Biochemist: A leucine on one strand of the target lies beneath both a loop and a helix of our binder. The target is small ribosomal subunit protein bS6 from Candidatus Roizmanbacteria, possibly one domain of it.

Target: MSTFEFTFLVDDQKSIKAVEDILALYKGKKVTEESLGKRLLEYPIDKKTSAEYFVWQIELDKASVKEFKQKLNFDKVVMRYLLLQKNLKKTLKKAK

Starting 64-residue minibinder: GPPPDANIELTEEEYEASAERLRRFAEKNPELSRKIQEALKSKDPAKIRMFKLYLIEYWPKMNQ

Structural biologist: That leucine is target L82. Every structure and binding outcome here is computed, not measured. Each step modifies the reference, our best design so far. Changed positions are the binder's; the residues they touch are the target's.

Biochemist: Loop residue I8 rests on L82 and makes backbone hydrogen bonds with Y81 and L83. I to P at position 8 would impair recognition. True?

Structural biologist: Not true; predicted recognition stays about steady, and the reference stands. Proline keeps the L82 and L83 contacts. Lacking an amide hydrogen, it loses the Y81 bond, apparently at little cost.

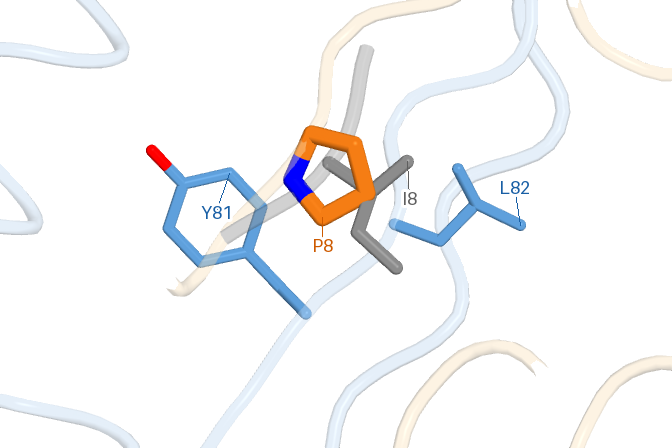
I to P at position 8 near Y81 and L82, with the old side chain gray, the new orange and target residues blue. In every panel, a dashed line is a polar contact in that particular model; the text follows the consensus of the predictions, so the two can differ.

Biochemist: E12, in the first helix, forms salt bridges with K86 and K94. Is I to E's replacement likely to hurt, with E to I at position 12?

Structural biologist: Yes, predicted binding falls sharply. Isoleucine touches L84, which probably cannot make up for both lost bridges.

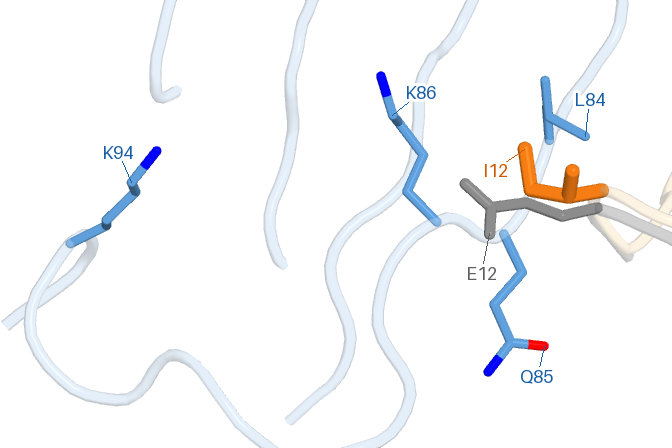
E to I at position 12, with target L84, K86 and K94.

Biochemist: I56, in the third helix, nestles against T7, L9, R80 and L82. Is I to F at position 56 worth synthesizing for tighter binding?

Structural biologist: No, it is predicted to bind far worse, with no reliable placement on the target. The ring may be too bulky for that space.

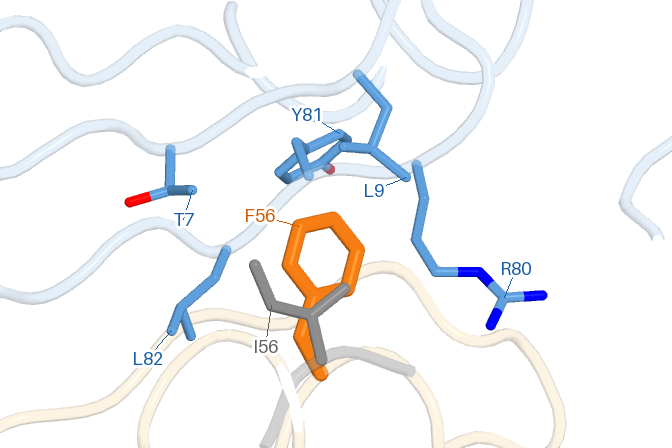
I to F at position 56, with target T7, L9, R80 and L82.

Biochemist: Y15, in the first helix, leans on L84. Does Y to F at position 15 reinforce the interaction?

Structural biologist: No, the prediction is that it undermines it. Phenylalanine still meets L84, and the contacts don't explain why the hydroxyl matters.

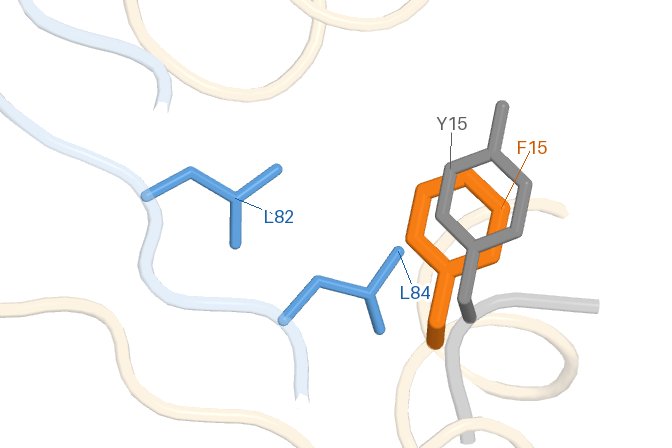
Y to F at position 15, beside target L82 and L84.

Biochemist: Back to E12 and its lysine partners. Up, down or flat after E to D at position 12?

Structural biologist: Down, as modelled. Aspartate keeps the charge but only grazes K86 and forms neither bridge, so reach seems to matter too.

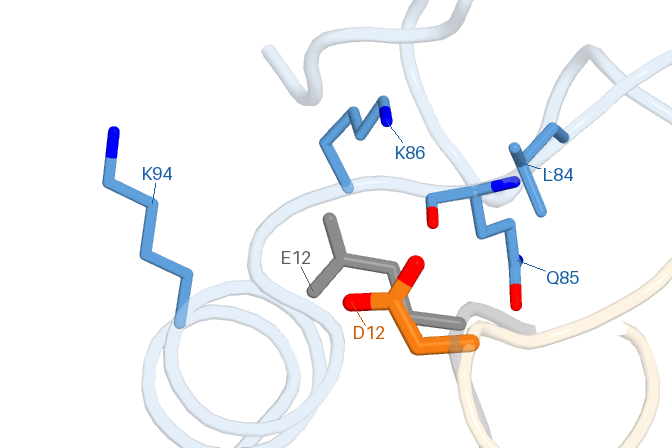
E to D at position 12, with target K86 and K94.

Biochemist: Now P to S at position 2, R to K at 49, L to S at 53 and Y to D at 58. P2 brushes K76, R49 bridges to E34, L53 covers L36 and target Y53, and Y58 contacts E42 and Y43. These would impair recognition. True?

Structural biologist: True; predicted recognition is severely impaired, and no convincing complex emerges. Lost packing and an acid near E42 are plausible causes, though neither is isolated.

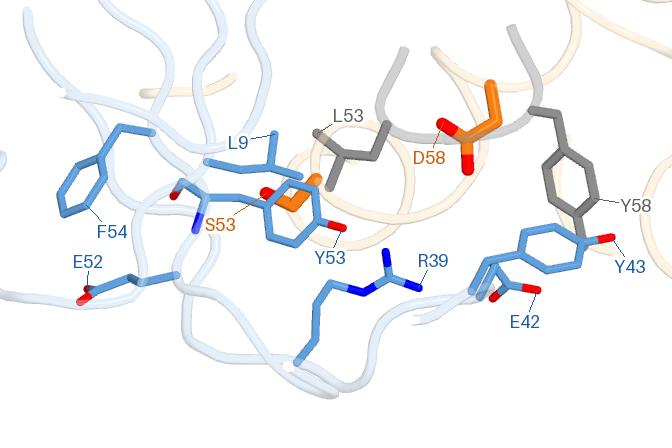
Y to D at position 58 and L to S at 53, overlaid on the reference pose near target E42, Y43 and Y53.

Biochemist: E57, in the third helix, touches L41 and hydrogen-bonds to target Y53 and the backbone of E42, close to that residue's charge. Is E to M at position 57 likely to hurt?

Structural biologist: No, it is predicted to help, and becomes the reference. Methionine lies against L41, E42, Y43 and I45, with a backbone hydrogen bond to Y43. Removing repulsion and adding hydrophobic contact probably outweigh the lost side-chain bonds.

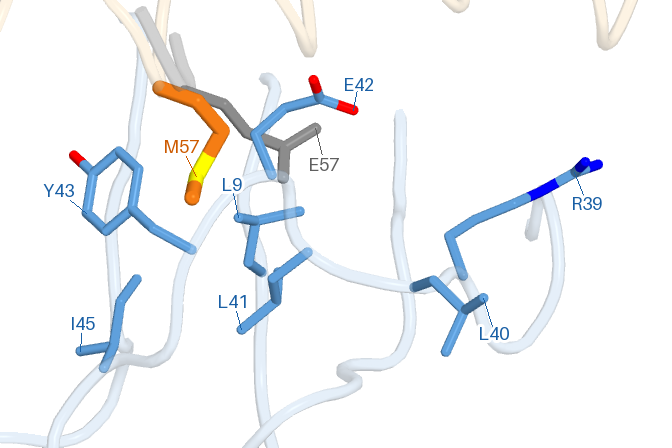
E to M at position 57, with target L41, E42, Y43 and I45.

Biochemist: Take I to P at position 8, E to V at 9, R to K at 49 and L to F at 55. I8 sits on L82, E9 bridges to K69, R49 now bridges to E5 and E34, and L55 skims L82. Worth synthesizing?

Structural biologist: Yes, predicted binding improves, and all four enter the reference. F55 joins P8 on L82, V9 contacts K69 and L83, and K49 retains the E34 bridge. Binder D5 now pairs with K69. Fuller coverage of L82 may help, but no single change can take credit.

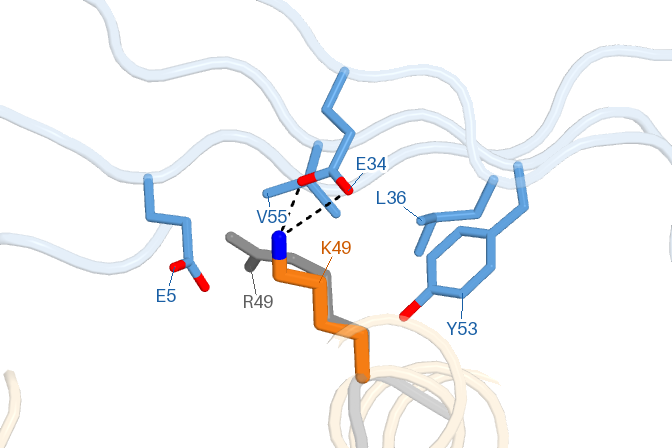
R to K at position 49, with target E5, E34 and L36.

Biochemist: Next, V to A at position 9, L to Y at 10, L to M at 53 and M to Q at 57. V9 touches K69 and L83, L10 touches L82, L53 meets target L9, R39 and Y53, and M57 lines the L41 loop. Is the interaction reinforced?

Structural biologist: No, it is badly undermined in the prediction. Y10 keeps its contacts, but A9 hardly reaches the target, M53 holds only target Y53, and Q57 gains hydrogen bonds while losing I45. Thinner hydrophobic packing may be the shared problem.

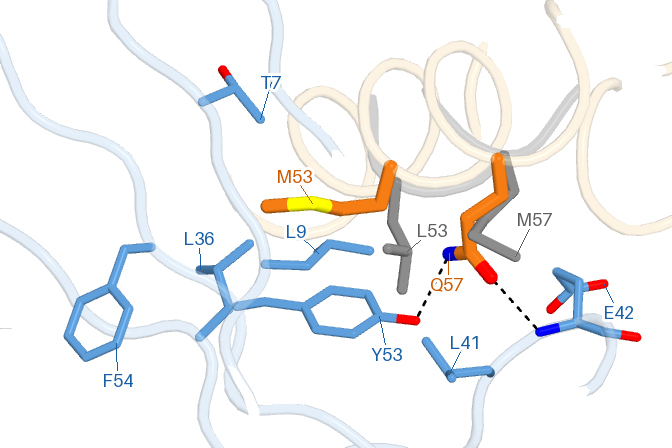
M to Q at position 57 and L to M at 53, with target L9, L41, E42 and Y53.

Biochemist: K52, in the third helix, touches L82 and bridges to target E5. Up, down or flat after K to E at position 52?

Structural biologist: Predicted down. The bridge and the L82 contact vanish, and two acids now face each other, probably repelling.

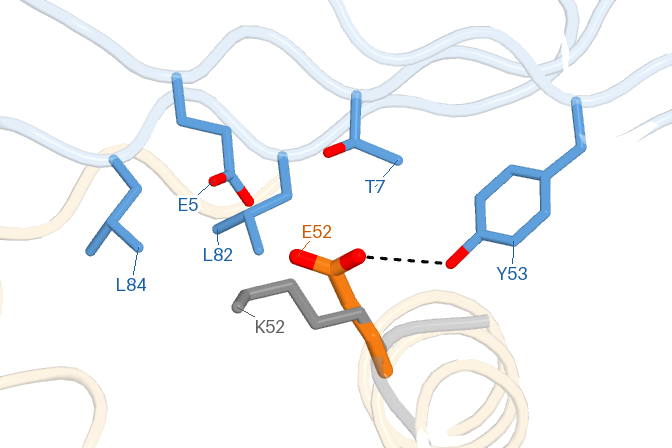
K to E at position 52, with target E5 and L82.

Biochemist: Consider L to F at position 10, E to L at 12, L to V at 53 and Y to W at 54. L10 rests on L82, E12 grips L84 through N87, L53 spans target L9, R39 and Y53, and Y54 touches E42. These would impair recognition. True?

Structural biologist: True, and heavily so in the model. F10 and W54 keep their partners, but L12 loses the K86 bridge and V53 retains only target Y53. Those losses are the likeliest suspects.

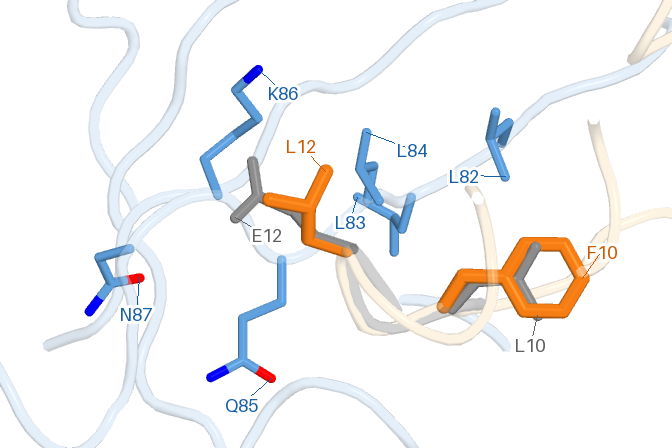
L to F at position 10 and E to L at 12, with target L82, Q85 and K86.

Biochemist: What about V to I at position 9, Y to F at 15, Y to F at 54 and F to Y at 55? V9 meets K69 and L83, Y15 meets L82 and L84, Y54 meets E42, and F55 meets L82. Likely to hurt?

Structural biologist: Yes, the predicted loss is large. I9 adds V65, both new phenylalanines keep their contacts, and Y55 drifts off L82. The position 15 change already hurt alone, so it may contribute.

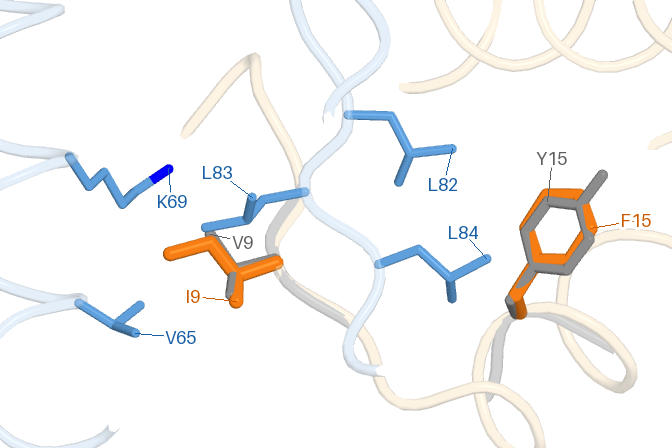
V to I at position 9 and Y to F at 15, with target V65, K69, L82 and L84.

Biochemist: Then E to K at position 12, K to P at 49, Y to R at 54 and K to R at 61. E12 bridges to K86 and K49 to E34, while Y54 touches E42 and K61 touches Y43. Worth synthesizing?

Structural biologist: No, it is expected to bind worse. R54 gains a bridge to E42 and R61 stays on Y43, but the K86 and E34 bridges disappear, which probably costs more.

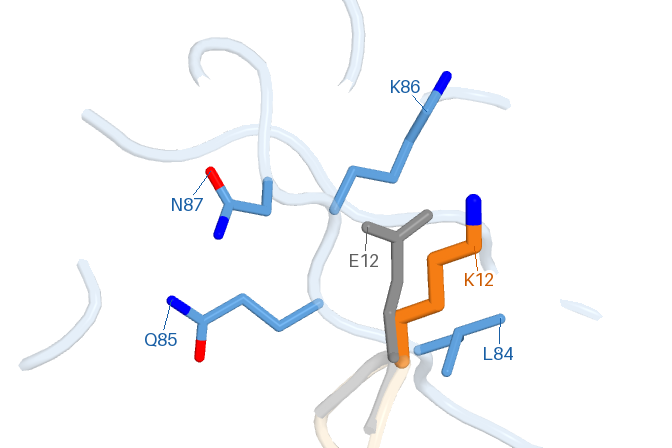
E to K at position 12, with target Q85, K86 and N87.

Biochemist: Suppose P to E at position 8, L to M at 10, I to V at 56 and M to S at 57. P8, L10 and I56 all touch L82, and M57 lines the L41 loop. Is the interaction reinforced?

Structural biologist: No, predicted binding drops steeply, leaving no trustworthy pose. Shrinking positions 56 and 57 together may hollow out the interface, though the other changes could share the blame.

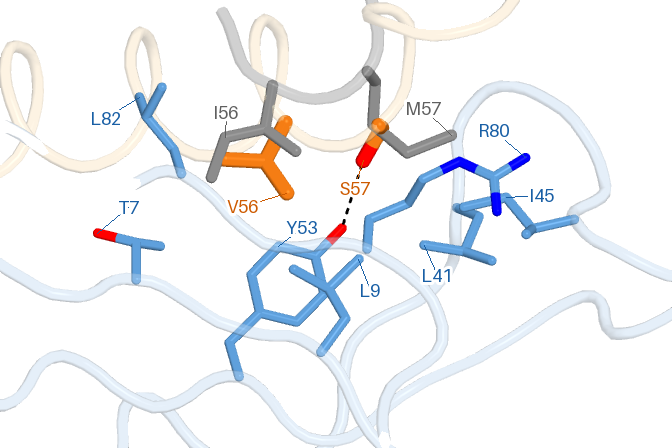
I to V at position 56 and M to S at 57, with target L9, L41, I45 and L82.

Biochemist: Now L to M at position 32, A to I at 46, F to Y at 55 and K to R at 61. L32 grazes E42, A46 has no stable partner, F55 covers L82, and K61 touches Y43. Up, down or flat?

Structural biologist: Far down, by prediction. M32 makes no lasting contact, I46 brushes L36 and R39, and Y55 and R61 keep their partners. The contacts leave this unexplained.

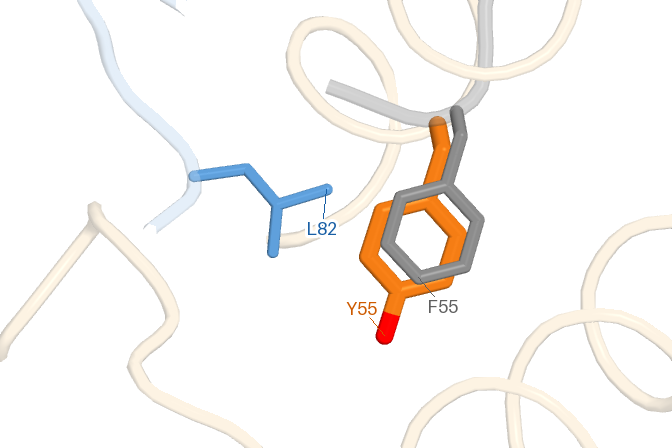
F to Y at position 55, beside target L82.

Biochemist: Take P to A at position 4, D to E at 5, F to Y at 25 and P to R at 60. P4 and F25 lack stable target contacts, D5 bridges to K69, and P60 skims Y43 and R80. These would impair recognition. True?

Structural biologist: Not true; predicted recognition improves, making this the reference. A4 grazes N73, binder E5 loses the bridge, Y25 stays clear of the target, and R60 lies against R80 despite their like charges. Removing a helical proline might steady the binder, but that change isn't isolated.

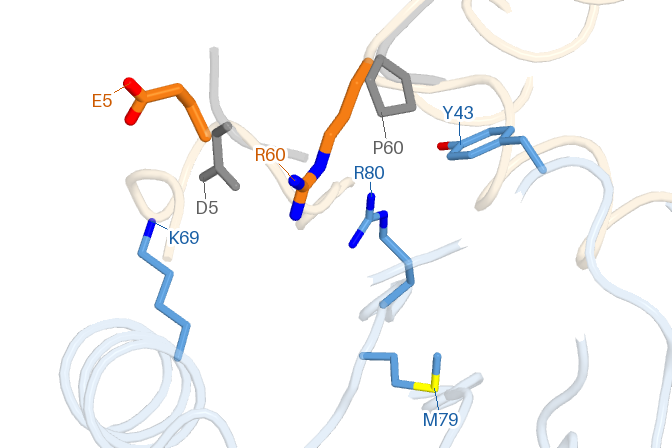
P to R at position 60 and D to E at 5, with target Y43, K69 and R80.

Biochemist: Which design is best overall?

Structural biologist: That one, predicted to bind far better than the start, with a confidently modelled interface: GPPAEANPVLTEEEYEASAERLRRYAEKNPELSRKIQEALKSKDPAKIKMFKLYFIMYWRKMNQ

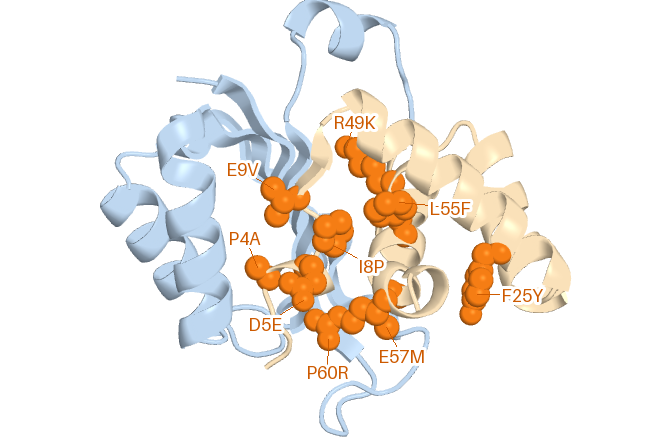
The final complex, with the target pale blue, the binder pale orange and changed side chains as orange spheres.

Biochemist: So what does this target want?

Structural biologist: The predictions favor backbone pairing from binder positions 8 to 12 along target L83 to Q85, with L82 covered by binder P8, L10, Y15, F55 and I56. They prefer isoleucine to phenylalanine at 56, tyrosine to phenylalanine at 15, and hydrophobic methionine at 57 against the target's L41 to I45 loop. Leucine at 53 and phenylalanine at 55 look worth keeping, though they change only in combinations.

Around that core, they favor glutamate at 12 for target K86, lysine at 52 for target E5 and, less certainly, a positive residue at 49 for target E34. They disfavor a shorter or uncharged side chain at 12, acids at 52 or 57, and probably any shrinking of the third helix's hydrophobic face.